# Fitting a helical minibinder to an anti-sigma factor antagonist

A surface that mixes nonpolar side chains, charged groups and exposed backbone poses a chemical problem: a binder has to cover the greasy parts without leaving buried polar groups unpartnered. Here the surface belonged to an anti-sigma factor antagonist from Actinophytocola, and the binder was a 64-residue minibinder that faced it with two helices. All structures and binding effects were predicted by computation, and none was measured.

Target sequence: MADALRRRPLLDVGVRPVGDGVALVTVSGEVDIATVPSLRAVLLPQAADHAVRLLVCDLSRVTFFGCSGVTALLDANAALTARGARLRLVAQTHAVLRPLAVTGMLSVLPVSSDVRGTLF

Starting binder: PSKSERKEILIKIFIEQFKEYSEEVKKKEKEIENAGEEAKKEFKELVKSYFRELLDALLLIIAL

The two are predicted to dock like this:
């Protein structure tokens, strides 16, 4: 019991190439000040990778998304757009859309409700 | 942006979050005034969620 409570099933981040300069980052769990370094460790190298012309960040399985996550996405977006690449987000849940809406980031970060819509 | 500029942006974001969430809590509390236990439980979970989001923003500001 105590070990399970101290061991936080916090954040899982995966990445795979999809082809034609598209990379897919998949995120599940909770993005907050404690876990965001793990997200940044995957997301930012992809944003800086010159082979990546489109980075798709799938947040469909994220259950908490704090301001720390918003800043990570903005940093990735800045790096990508600086070299003519793009960031696209996939999100449908209130847990992610609410922080993005409140911070005014929906007008800056295009969001789709379906991964397939972002890849093609 | 500089650390100072990032901190100012985060403070502005925190203020907007607090304002929006405060108004939503007021609205929801009124809506569930005469509701059953399930609605009141959902309201408590909403308030906890908002508090956690506000705390994350504050901790990020402090970390800069």
């Amino acid at each position: 019991m105590a070990d399970a409570l101290r061991r936080r099933p916090l954040l899982d981040v995966g990445v795979r190439p999809v082809g034609d300069g598209v990379a897919l980052v998949t995120v599940s769990g909770e993005v907050d000040i404690a876990t965001v370094p793990s997200l940044r460790a995957v997301l930012l190298p992809q944003a800086a990778d010159h082979a990546v012309r489109l980075l798709v960040c799938d947040l469909s399985r994220v259950t908490f998304f704090g301001c720390s996550g918003v800043t990570a996405l903005l940093d990735a977006n800045a790096a990508l757009t600086a070299r003519g690449a793009r960031l696209r987000l996939v999100a449908q849940t209130h847990a992610v859309l609410r922080p993005l809406a409140v911070t005014g980031m929906l007008s800056v970060l295009p969001v789709s409700s379906d991964v397939r819509g972002t890849l093609f | 942006p500089s650390k100072s500029e990032r901190k100012e942006i985060l403070i502005k974001i925190f203020i907007e979050q607090f304002k929006e969430y405060s108004e939503e809590v007021k609205k929801k509390e009124k809506e569930i005034e005469n509701a059953g236990e399930e609605a009141k439980k959902e309201f408590k979970e909403l308030v906890k969620s908002y508090f956690r989001e506000l705390l994350d923003a504050l901790l990020l500001i402090i970390a800069l």

Each mutant was made from, and compared with, the baseline, meaning the best design up to that point. Mutations always refer to the binder.

## 1. Positions 6 and 13

The first mutant changed R to L at position 6 and I to K at position 13, both in helix 1. R6 had formed a salt bridge with target D75 while lying near the like-charged R40, and I13 had rested against target T103.

The pair was expected to reduce affinity and was set aside. No reliable binding mode emerged. Either the missing salt bridge or a charge at a packing position could have been responsible.

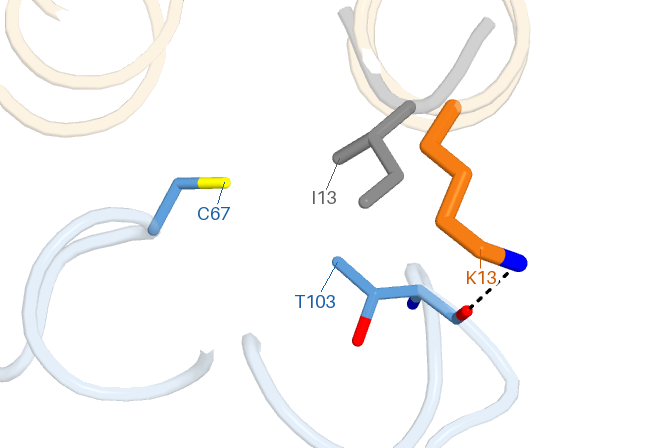
I to K at position 13 near target C67 and T103, with the old side chain gray, the new one orange and target residues blue. Only one of the repeated predictions is pictured each time, with dashes for its possible hydrogen bonds; the text counts only contacts that most of the models share.

## 2. Positions 56 and 57

In helix 2, D became L at position 56 and A became L at position 57. D56 had hydrogen-bonded to target S68 and the backbone of I33, C67 and S68, despite sitting against the acidic D32. A57 had only grazed target C67.

The result was a large predicted loss, with the binder's placement uncertain. Leucine cannot make aspartate's hydrogen bonds, though crowding at position 57 may also have contributed.

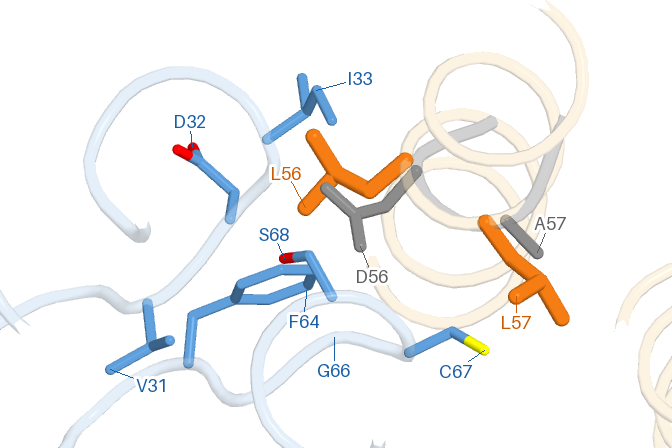
Leucines at positions 56 and 57, overlaid on the earlier pose near target D32, I33, C67 and S68.

## 3. Position 16

This mutant changed E to K at position 16, where the helix 1 glutamate had just brushed target V102.

It ranked higher and became the baseline. K16 hydrogen-bonded to the backbone of target V102, and binder R6 no longer lay close to target R40. An amine can donate to a backbone carbonyl where a carboxylate would be repelled, so either the new bond or removal of the acid may have helped.

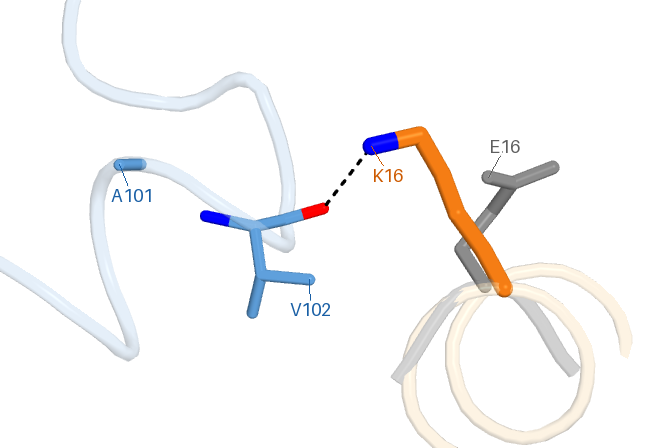
E to K at position 16, beside target A101 and V102.

## 4. Position 53

The mutation was E to Y at position 53 in helix 2. E53 had lain against target F64 and formed a salt bridge with R98.

Affinity was expected to fall sharply, and the mutant was dropped. Its pose was unreliable, but the ring may have been too bulky for this spot.

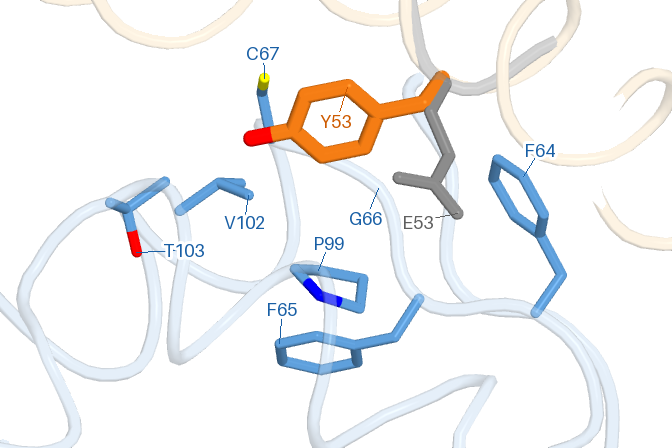
E to Y at position 53, with target F64, F65, G66 and P99.

## 5. Positions 13 and 53

Here I became M at position 13 and E became Q at position 53. I13 had touched only target T103, while E53 had engaged target F64 and R98.

A predicted gain made this the new baseline. M13 reached target C67 and V70 as well as T103. Q53 kept the F64 contact and hydrogen-bonded to the backbone of target F65, while binder E20 and E24 took over the pairing with R98. Wider nonpolar coverage and a neutral backbone partner were both plausible benefits, and their shares could not be separated.

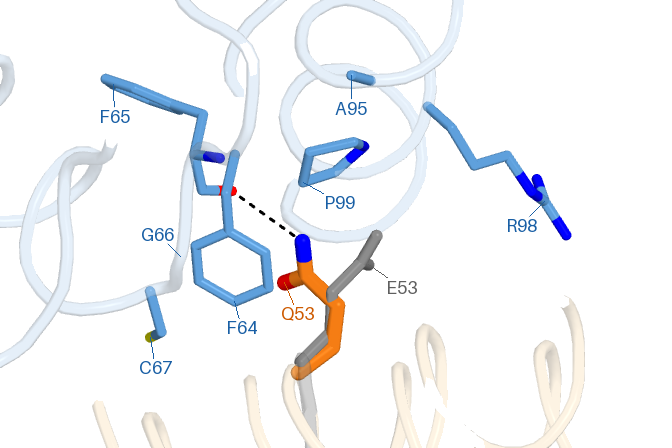
E to Q at position 53, near target F64, F65 and R98.

## 6. Positions 52 and 56

This mutant combined R to F at position 52 with D to Y at position 56. R52, in helix 2, had formed salt bridges with target E30 and D32 and leaned on F64. D56 had supplied hydrogen bonds around target S68.

It ranked far lower, and no trustworthy complex was obtained. Two rings in place of two charged groups probably dismantled the polar network along these target loops.

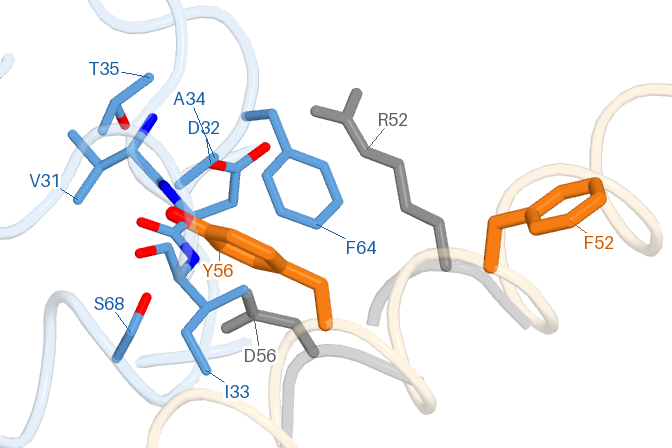
R to F at position 52 and D to Y at position 56, overlaid on the earlier pose near target D32, I33, F64 and S68.

## 7. Position 20

In helix 1, E was changed to S at position 20. E20 had paired with target R98 and touched V102.

Predicted affinity was essentially unchanged, so E20 stayed. Serine kept the V102 contact without the salt bridge, which may have been dispensable because binder E24 also paired with R98.

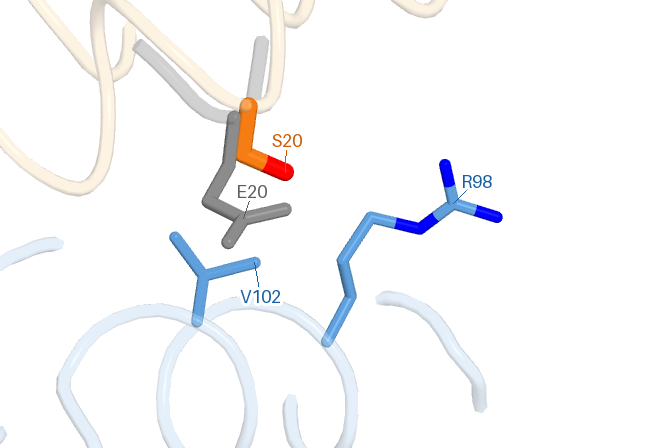
E to S at position 20, with target R98 and V102.

## 8. Position 50

The mutation was Y to N at position 50, a helix 2 residue in marginal contact with target H94 and R98.

The mutant ranked lower. N50 gained a hydrogen bond to target R98, but binder E20 lost its salt bridge there and binder L60 lost contact with target S68. The contacts gave no clear explanation, although the ring may have helped support the binder's own fold.

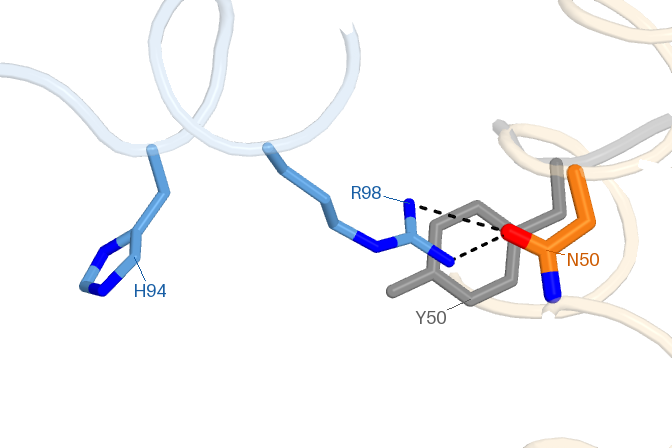
Y to N at position 50, near target H94 and R98.

## 9. Position 53

This mutant changed Q to Y at position 53. Q53 had touched target F64 and hydrogen-bonded to the F65 backbone.

A large predicted loss followed. Y53 contacted target F64, F65, G66 and P99 and hydrogen-bonded to the A95 backbone, but the F65 bond disappeared, as did binder E20's salt bridge. As in mutant 4, the ring was probably a poor fit, however many neighbors it touched.

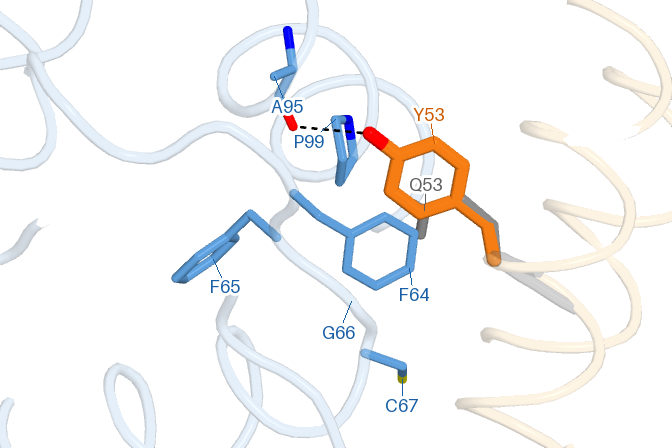
Q to Y at position 53, among target F64, F65, G66, A95 and P99.

## 10. Position 16

Here K became H at position 16. K16 had lain against target V102 and hydrogen-bonded to its backbone.

The two designs ranked about equally, and K16 was kept. Histidine retained the contact but lost the hydrogen bond, suggesting that the gain in mutant 3 owed more to removing glutamate than to that bond.

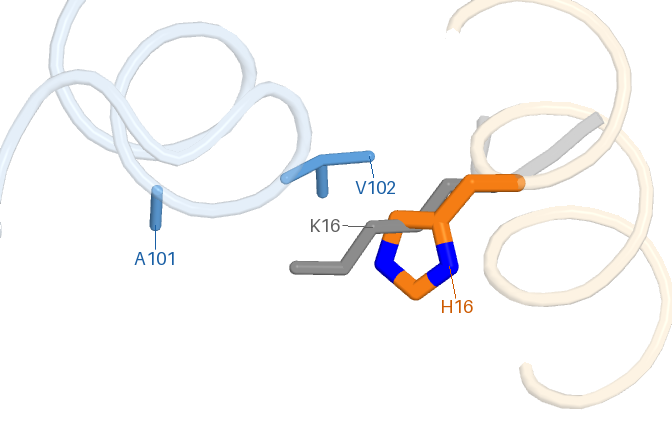
K to H at position 16, beside target A101 and V102.

## 11. Position 52

The mutation was R to I at position 52, replacing the partner of target E30, D32 and F64.

It was expected to reduce affinity. I52 still touched F64 but formed neither salt bridge, so nonpolar contact alone apparently could not substitute for a positive charge beside the acidic loop.

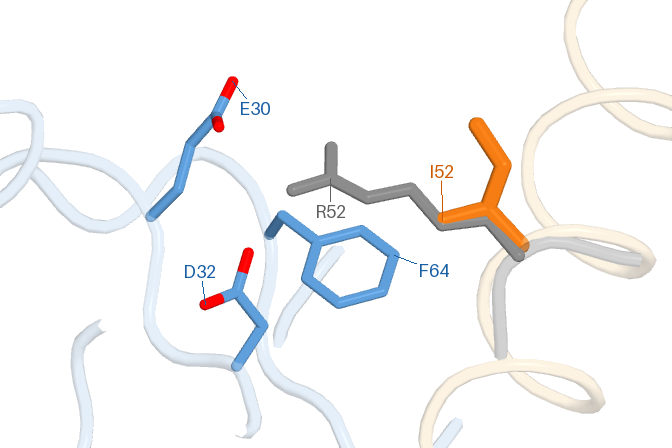
R to I at position 52, with target E30, D32 and F64.

## 12. Positions 53 and 56

This mutant paired Q to Y at position 53 with D to E at position 56. Q53 had bonded to the target's F65 backbone, and D56 to the backbone of I33, C67 and S68.

The pair ranked far lower and could not be placed with confidence. Tyrosine alone had already caused a large predicted loss, so the effect of lengthening the acid remained unknown.

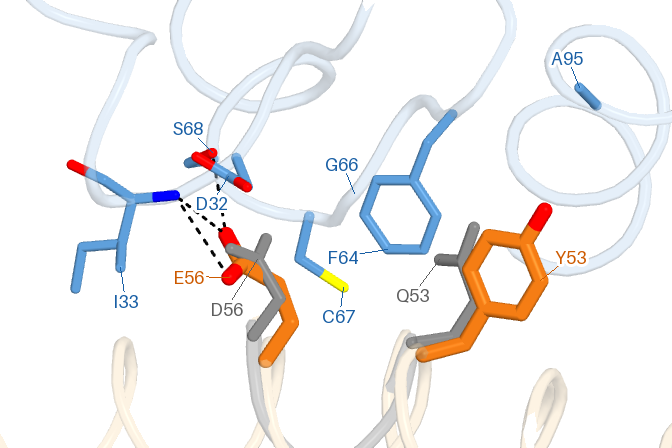
Q to Y at position 53 and D to E at position 56, near target D32, I33, F64, C67 and S68.

## 13. Positions 17 and 60

Here Q became W at position 17 in helix 1, and L became Y at position 60 in helix 2. Q17 had touched target V102 and T103, and L60 had nestled against target I33, C67 and S68.

The outcome was a predicted loss. W17 added target C67, V70 and P99, including a backbone hydrogen bond to P99, and Y60 hydrogen-bonded to target T71. However, binder M13 and L60's replacement both lacked the earlier C67 contact, and binder D56 lost its bond to that residue's backbone. The larger rings may have displaced better interactions.

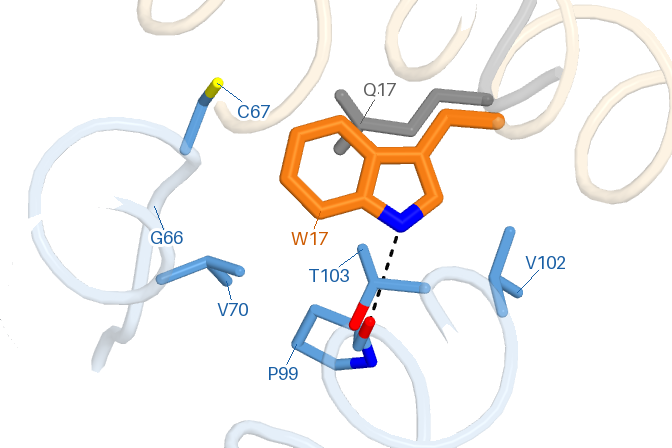
Q to W at position 17, near target C67, V70, P99, V102 and T103.

## 14. Positions 24 and 60

The mutations were E to K at position 24 in helix 1 and L to R at position 60. E24 had formed a salt bridge with target R98, and L60 had covered target I33, C67 and S68.

Predicted affinity dropped steeply, with no dependable pose. Either a like charge facing R98 or a charge on the largely nonpolar I33 patch could have explained it.

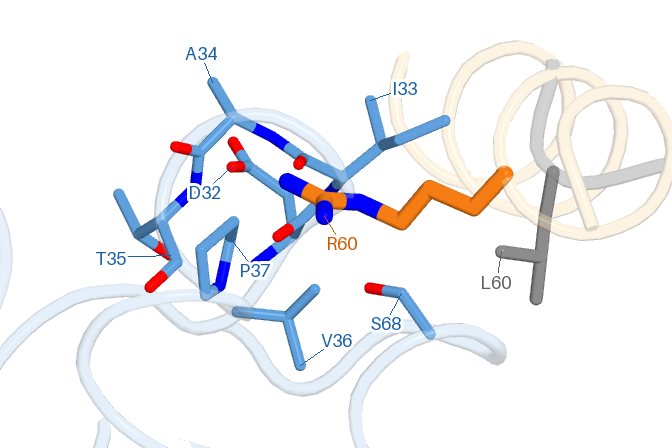
L to R at position 60, overlaid on the earlier pose near target D32, I33 and S68.

## 15. Position 13

This mutant changed M to W at position 13, where methionine had contacted target C67, V70 and T103.

The mutation was expected to enhance affinity, and it entered the baseline. W13 kept those contacts and added target T71 and L74. The broad indole probably covered this helical surface more fully.

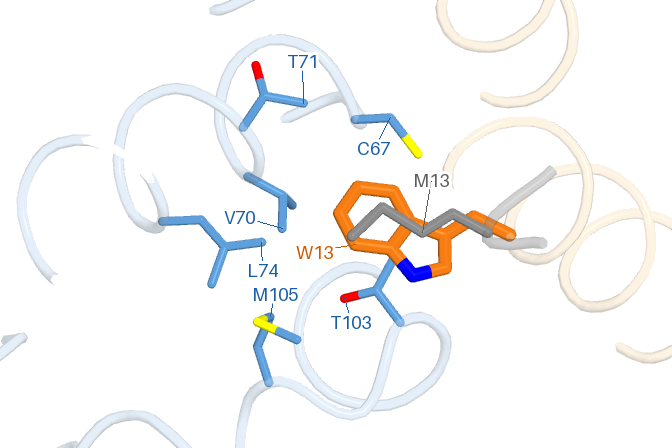
M to W at position 13, among target C67, V70, T71, L74, T103 and M105.

## 16. Position 13

The mutation was W to T at position 13, replacing the ring that spanned target C67, V70, T71, L74 and T103.

The mutant ranked far lower and was discarded. T13 reached only T103, and binder K16 no longer rested on target V102. Threonine was probably too small to fill the space.

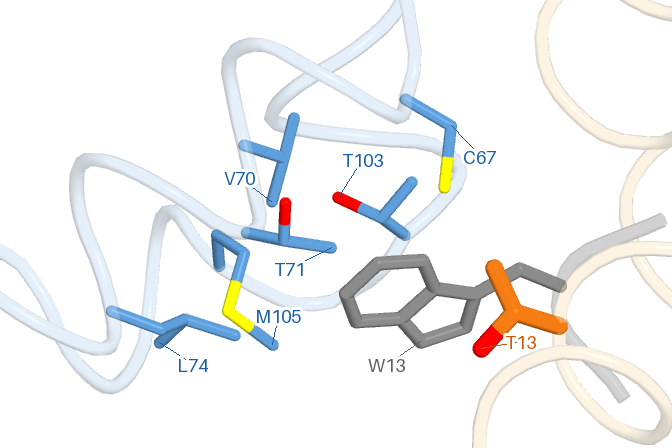
W to T at position 13, with target C67, V70, T71, L74, T103 and M105.

## The final design and what the target favors

Mutant 15 was the best overall, ranking far higher than the start with a confidently predicted interface. It carried I to W at position 13, E to K at position 16 and E to Q at position 53.

Final binder: PSKSERKEILIKWFIKQFKEYSEEVKKKEKEIENAGEEAKKEFKELVKSYFRQLLDALLLIIAL

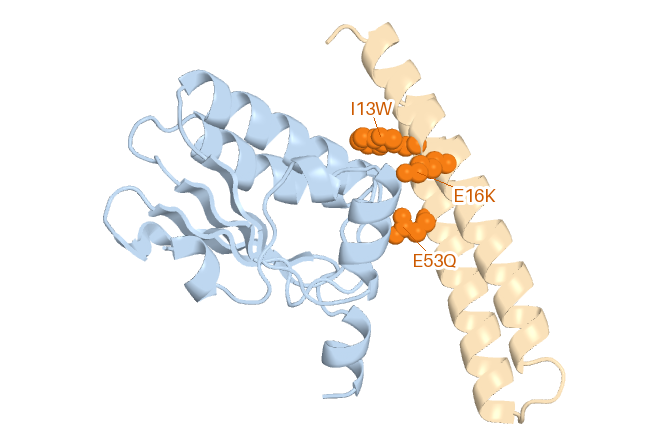
The final complex, with the target pale blue, the binder pale orange and side chains that differ from the start as orange spheres.

On helix 1, the predictions favored a large nonpolar side chain at position 13, ideally tryptophan, over target C67, V70, T71, L74 and T103. Position 16 did better with lysine or histidine than with an acid beside target V102. Binder E20 and E24 both paired with target R98, though E20 was replaceable by serine.

On helix 2, they favored arginine at position 52 for target E30 and D32, and tyrosine over asparagine at position 50. Glutamine suited position 53 beside the target's F65 backbone, although it was never introduced alone. Aspartate at position 56 and leucine at position 60 appeared worth keeping around target I33, C67 and S68, but were changed only alongside other mutations.

The predictions argued against tyrosine at position 53, a small residue at position 13 and a nonpolar one at position 52. Added bulk was favored where it covered open surface, and disfavored where it came at the cost of existing backbone hydrogen bonds.